Tuning a minibinder against a Jannaschia DUF6455 protein

The starting design is a helical minibinder of 92 residues that meets its target, a DUF6455 domain-containing protein from Jannaschia, with its first two helices. The structures and binding changes described here all come from calculation, and none has been measured.

Target sequence, possibly one domain of the full protein: MSRPHPMGDTRTHLMLFRTMAAQTGADTLRAFEEGTLDADGWVDAVERCRDCRWVEGCQRFLARPAEGRKAVPQDCANADLLREIVLPG

Starting binder: LADIREYIRRIRDLLEARGVSSEDTQFAAYFVLVIYREIKRVARDRRLSPAERRRRAEALVREVTPRIAEFADIDPDELDVEDLLAIVEALL

A model of the two together, with the target as the first chain:
Amino acid sequence: MSRPHPMGDTRTHLMLFRTMAAQTGADTLRAFEEGTLDADGWVDAVERCRDCRWVEGCQRFLARPAEGRKAVPQDCANADLLREIVLPG
Amino acid sequence: LADIREYIRRIRDLLEARGVSSEDTQFAAYFVLVIYREIKRVARDRRLSPAERRRRAEALVREVTPRIAEFADIDPDELDVEDLLAIVEALL
């Protein structure tokens, strides 16, 4: 018998990561299609988010309304990755 | 089907067309990527026989598709399981 999966934790952080990427303009699906983000990188990003100690801050950041892209917050566990995905300029 | 990236895009398009939420669509894609990563590890494990690698890889594929169907409240026959199995065979 397989034991229960901790699906709730993974699902929560997958959604936090996706929402952070969307609000900061880091198109992770485009990056994946272009090959700048591979499967290992995506799984690793979610694992970093699951280990993050800034979850409440992340949720407050994501809840704030904005009219355009938000800057990638320095406290995000995936800040470096997200900045690399956001278009250079 | 050339690779896992195209499979993921097609699954996303299918689920969105069926009205599946963005949350469930993203989770399905992630679940496929987790399994794909594990299959790559299995394919490279020289300690496993070719038959053992095939059995484990196919078991992983057949585990993930009912879970996606359950998440999305769709018939598992709507997933392109045979395309995912073909991608897996190419890794082995």

On binder helix 1, R5 and I8 lie against the target's F32, and R12 against its L29. Along helix 2, the binder's F27, Y30 and L33 cover a largely nonpolar patch that includes target L14, A39, W42 and V43. Polar contacts flank this patch. At one end, binder S22 hydrogen-bonds to target R18 and binder D24 pairs with target R11. At the other, binder R37 and K40 face the target's acidic D40, D44 and E47.

Each candidate is made from the template, the best design so far, and compared with it. All mutations are in the binder.

1. Y30F removes the hydroxyl from a helix 2 tyrosine that rests against target T10, L14, V43 and V46. When it is introduced, predicted binding improves. The phenylalanine keeps those neighbors and adds target W42, while binder Q26 gains a hydrogen bond to target T28. This greasy pocket probably suits a ring with no polar group to bury. Y30F enters the template.

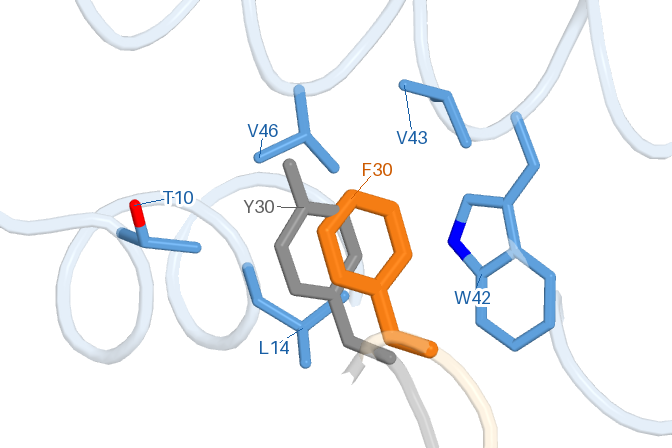
Y30F among target T10, L14, W42, V43 and V46, with the old side chain in gray, the new one in orange and target residues in blue. Dashes in these pictures mark polar contacts in a single prediction; a bond that most other predictions lack is treated as absent in the text.

2. I8V trims a carbon from a helix 1 residue that leans on target F32. Put simply, the binder is predicted to stick more tightly. Valine still touches F32, so the contacts offer no clear explanation, though the smaller side chain may fit more easily. The mutation is kept.

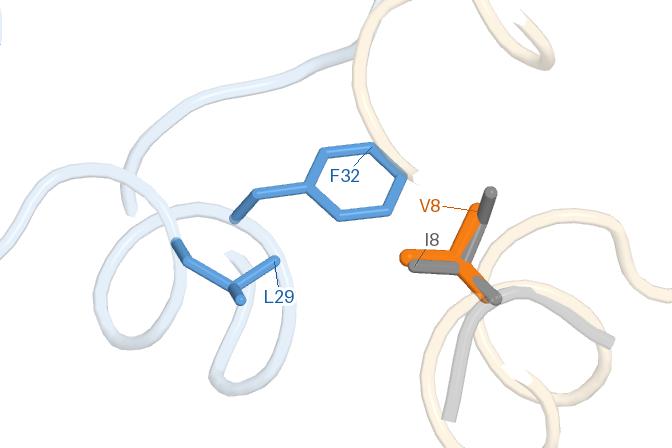
I8V beside target L29 and F32.

3. R37H replaces a helix 2 arginine that lies across target V43 and forms salt bridges with target D44 and E47. Against the target, this candidate performs far worse than the template in the prediction. No reliable bound arrangement emerges. Histidine is shorter and mostly neutral, so losing the salt bridges may be costly in this particular template, which stays as it is.

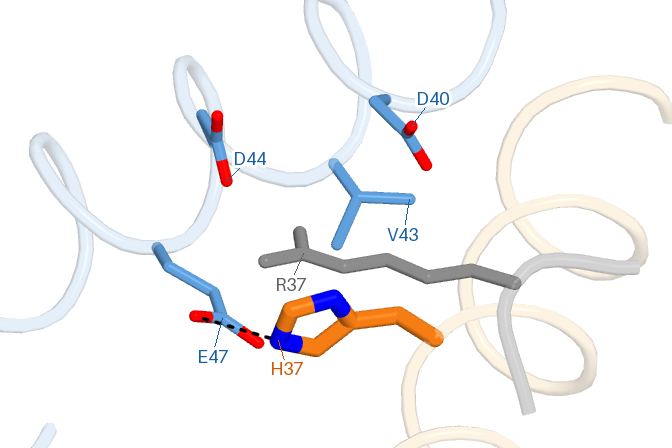
R37H with target D40, V43, D44 and E47.

4. L33A shrinks a helix 2 leucine that touches target F32, A39 and W42. With this mutation, computed binding improves greatly. Alanine reaches the same residues. Binder A29 now meets target L29 and W42, and binder R12 meets target E33, although binder Q26 leaves W42. The leucine was probably propping the proteins apart, and a methyl group lets them settle together. L33A is carried forward.

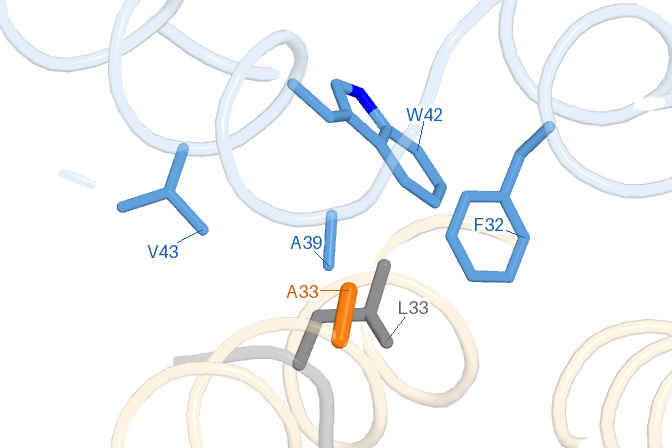
L33A facing target F32, A39, W42 and V43.

5. Q26N shortens a helix 2 glutamine that touches target L14, M15 and R18 and hydrogen-bonds to target T28. The binder is expected to stick about as well as before. Asparagine retains only the R18 contact, which suggests that the glutamine's other interactions add little overall. The template keeps Q26.

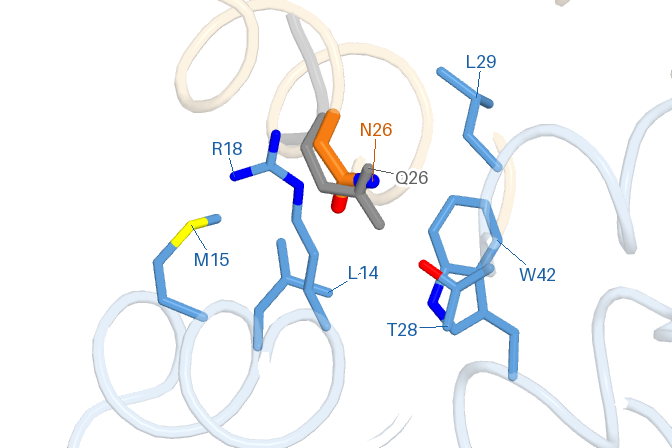
Q26N near target L14, M15, R18, T28, L29 and W42.

6. Q26E puts a negative charge on that same glutamine, next to target R18. In the model, the candidate performs on par with the template. Glutamate forms a salt bridge with R18, keeps target L14 and T28, and trades M15 for W42. However, binder E23 loses its salt bridge to target R11, and binder A29 leaves target L29. Gains and losses may cancel, and the mutation is not adopted.

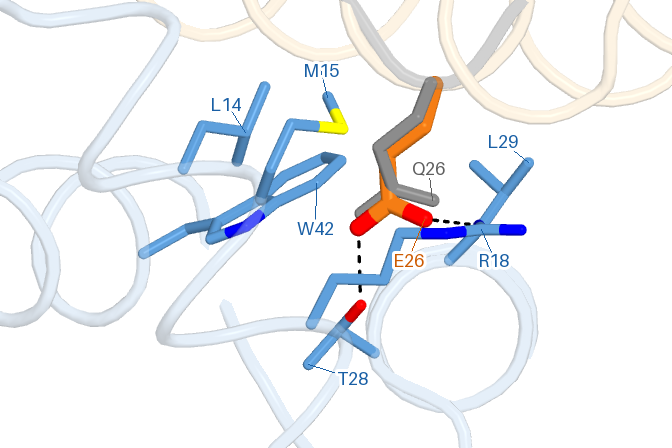
Q26E near target L14, M15, R18, T28, L29 and W42.

7. E23Q, F27H, F30L and R37M change helix 2 together. In the template, E23 pairs with target R11, F27 lies against target R11 and L14, F30 fills the pocket by target W42, and R37 now pairs with target D40 and D44. When these mutations are introduced, predicted binding declines sharply, and the model cannot place the binder with confidence. Removing charges while giving up both phenyl rings plausibly weakens the whole face, but no single mutation can be blamed. All are discarded.

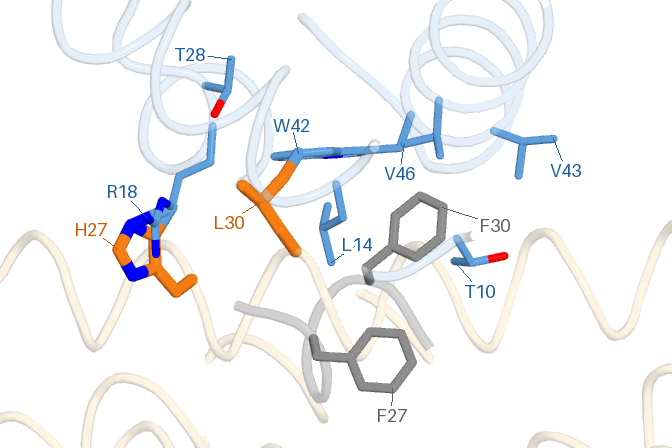
F30L and F27H with target T10, L14, R18, T28, W42, V43 and V46.

8. F30V puts a small branched side chain in place of the ring surrounded by target T10, L14, W42, V43 and V46. Put simply, the binder is predicted to stick far less tightly. No dependable complex is found. Valine is nonpolar but probably too short to fill the pocket, and it is also less comfortable in a helix. F30 stays.

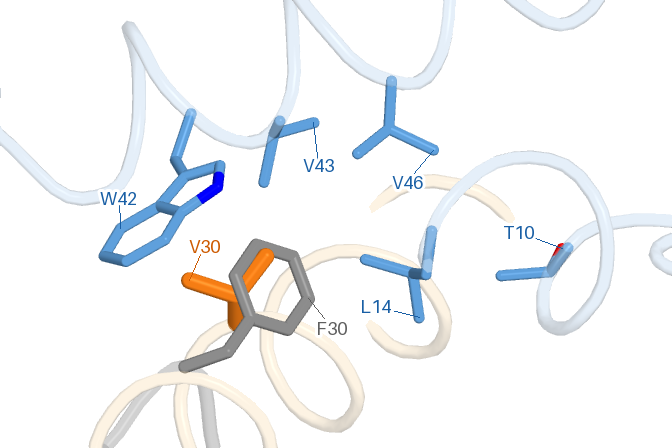
F30V among target T10, L14, W42, V43 and V46.

9. I4V shortens a helix 1 residue that only grazes target F32. The candidate's computed performance matches the template's. Valine grazes F32 too, and elsewhere binder E23 lies less closely against target R11. So marginal a contact seems indifferent to one carbon, and I4 is retained.

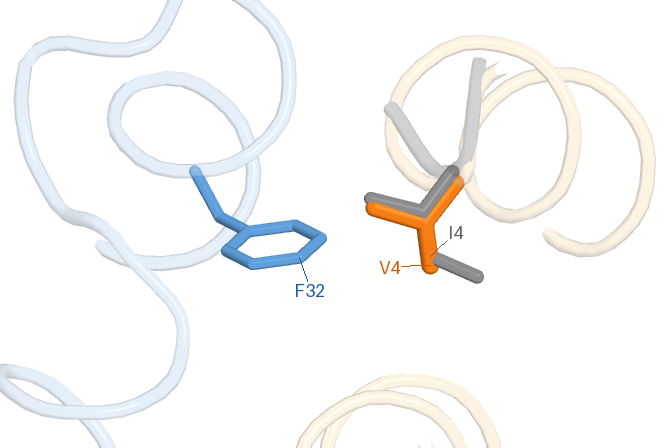
I4V beside target F32.

10. V8I, R9A, E23R and F27Y span both interface helices. Beforehand, V8 touches target F32, R9 binds target E33 through a salt bridge and a backbone hydrogen bond, E23 pairs with target R11, and F27 covers target R11 and L14. With this set, predicted binding falls steeply. I8 still meets F32, but A9 hardly reaches E33, R23 sits near the like-charged target R18, and Y27 shifts to target L14 and M15. Binder R5 and Q26 also lose contacts. Broken ion pairs and added repulsion are likely contributors, as is undoing the earlier I8V. The template is unchanged.

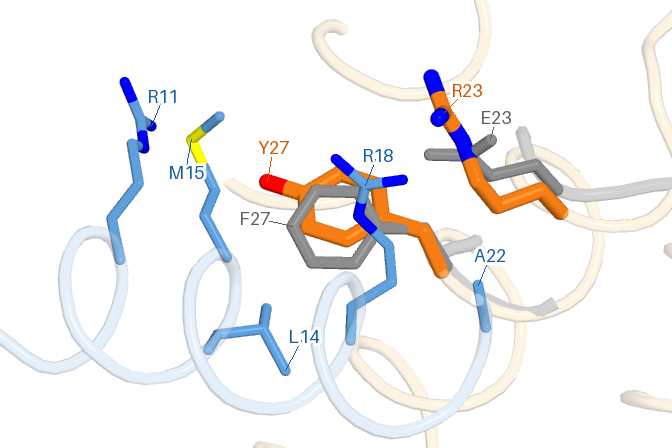
F27Y and E23R with target R11, L14, M15, R18 and A22, the old binder laid onto the new pose.

11. A2I, Q26D, F27W and R37H come as a group. A2 is in a loop with no lasting target contact. Q26 touches target L14, M15, R18 and T28, F27 lies against target R11 and L14, and R37 pairs with target D40 and D44. The resulting binder is expected to stick more tightly. I2 makes no steady contact, D26 forms a salt bridge with R18 and touches target L29, W27 extends to target T10, and H37 hydrogen-bonds to D40 while resting on target V43. Binder I4 and Y36 gain contacts with target F32 and A39 respectively, while binder E23 lets go of R11 and binder A29 of L29. The broader ring and new ion pair may help, but their shares cannot be separated. R37H fared very poorly alone in an earlier template, so its effect appears to depend on its surroundings. The whole group enters the template.

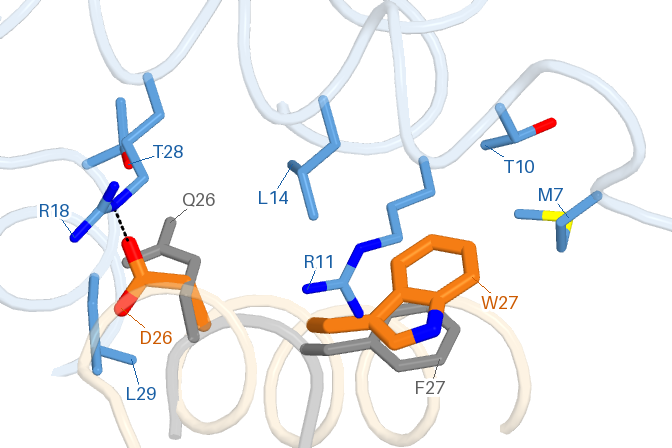
Q26D and F27W with target M7, T10, R11, L14, R18, T28 and L29.

12. F30D substitutes an acid for the ring enclosed by target T10, L14, W42, V43 and V46. This candidate is predicted to perform far worse than the template, and it yields no trustworthy binding geometry. Aspartate would likely leave a cavity and bury a charge without a partner. It is rejected.

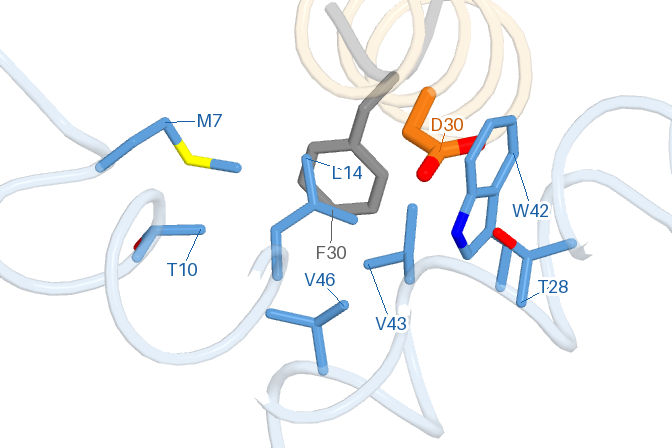
F30D with target M7, T10, L14, T28, W42, V43 and V46, the variant laid onto the earlier design's pose.

13. R5M, R12H, F31L and A33V are made together. R5 touches target E33, and R12 forms a salt bridge with it while lying by target L29 and the like-charged target R30. F31 has no regular target contact, and A33 nestles against target A39 and W42. When the set is introduced, computed binding drops markedly. M5 moves to target F32 and A39, H12 and L31 make no steady contact, and V33 keeps the alanine's neighbors. Binder I4 and V8 leave F32, and binder R9 loses its hydrogen bond to E33. Helix 1 seems to lose its hold, perhaps through the missing arginines or renewed bulk at position 33. None of these mutations is kept.

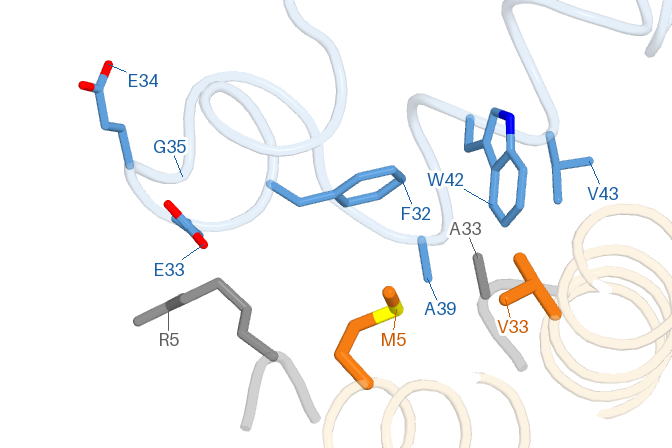
A33V and R5M with target F32, E33, E34, G35, A39, W42 and V43.

14. E82D shortens an acid on helix 4 that has no lasting contact with the target. Put simply, the binder is predicted to stick just as before. Aspartate also stays clear of the target and preserves the charge, which probably explains the tie. E82 remains.

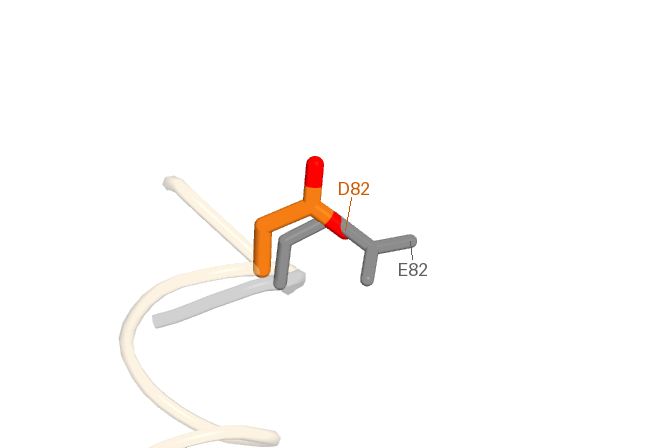
E82D, with no target residue near enough to draw.

15. R46P replaces a loop arginine that lies away from the interface. The candidate performs level with the template in the model. Proline makes no steady target contact either, and the loop apparently tolerates its rigidity. The template keeps R46.

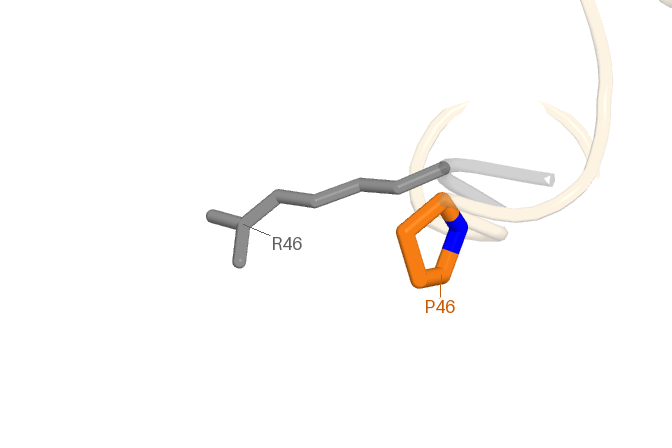
R46P, with no target residue close enough to show.

16. A90G removes a methyl group from helix 4, at a site outside the interface. With this mutation, predicted binding holds steady. Glycine is likewise out of contact, and although it tends to loosen helices, that may matter little so near the chain's end. A90 stays.

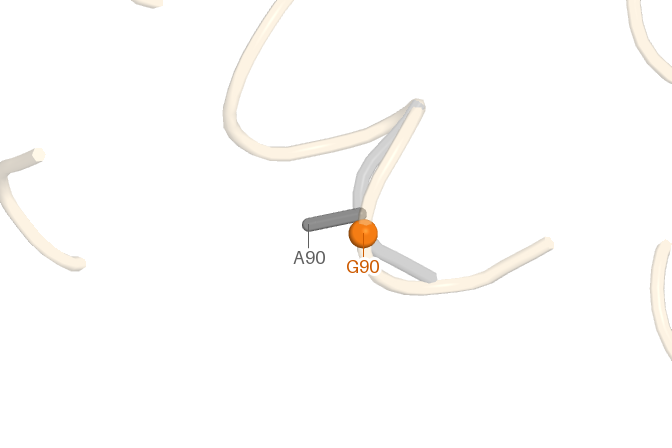
A90G, with no target residue within drawing range.

17. H37L exchanges the histidine that hydrogen-bonds to target D40 and rests on target V43 for a purely nonpolar residue. The binder is expected to stick much less tightly, and no convincing complex is obtained. Leucine could cover V43, but it offers the neighboring acids neither a charge nor a hydrogen bond, which is the likely cost. H37 is retained.

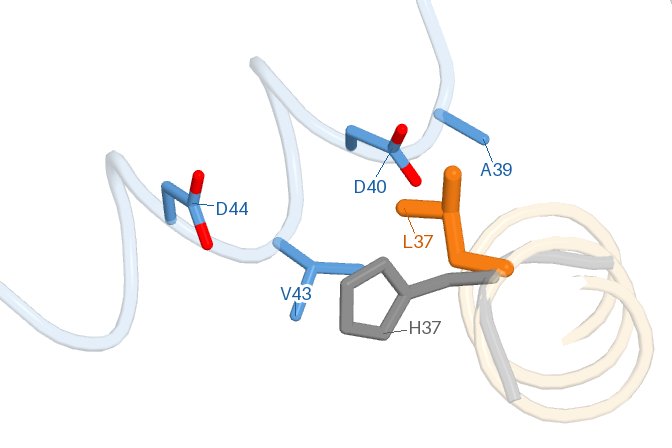
H37L with target A39, D40, V43 and D44, the variant laid onto the earlier design's pose.

The best design overall is candidate 11, which carries A2I, I8V, Q26D, F27W, Y30F, L33A and R37H. It is predicted to bind far better than the starting design, and its interface is modelled with confidence.

Final binder: LIDIREYVRRIRDLLEARGVSSEDTDWAAFFVAVIYHEIKRVARDRRLSPAERRRRAEALVREVTPRIAEFADIDPDELDVEDLLAIVEALL

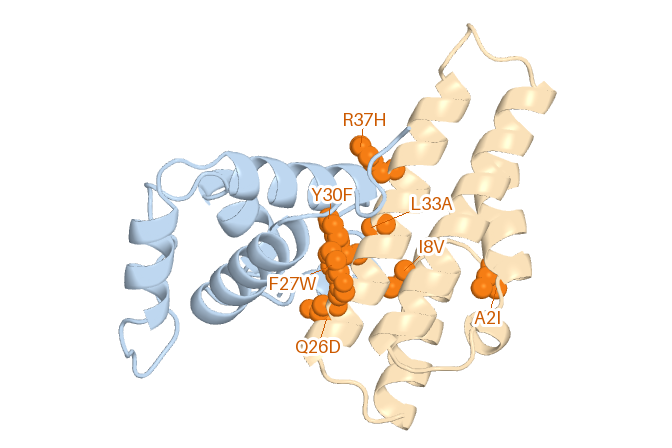
The whole final complex, with the target in pale blue, the binder in pale orange and side chains that differ from the start as orange spheres.

Against this target, the predictions favor a helix 2 that places large and small nonpolar side chains precisely. Binder position 30 does best with phenylalanine in the pocket formed by target T10, L14, W42, V43 and V46. Tyrosine is less suitable, and valine and aspartate are strongly disfavored. Position 33 prefers alanine to leucine against target A39 and W42. Tryptophan at position 27 covers target T10, R11 and L14, though its benefit was never isolated.

Around this core, the favored design matches the target's charges. Binder D24 and D26 face target R11 and R18, with position 26 also tolerating neutral amides. Binder H37 and K40 face target D40. Position 37 appears to need a hydrogen-bond donor, either arginine or, in the right setting, histidine. On helix 1, valine at position 8 is preferred against target F32, and binder R5, R9 and R12 gather around target E33.

The predictions argue against bulk at position 33 and a purely nonpolar residue at position 37. On the weaker evidence of grouped mutations, they also discourage a positive charge at position 23 and removal of the helix 1 arginines. The changes tried alone away from the interface, at positions 46, 82 and 90, offer no predicted gain.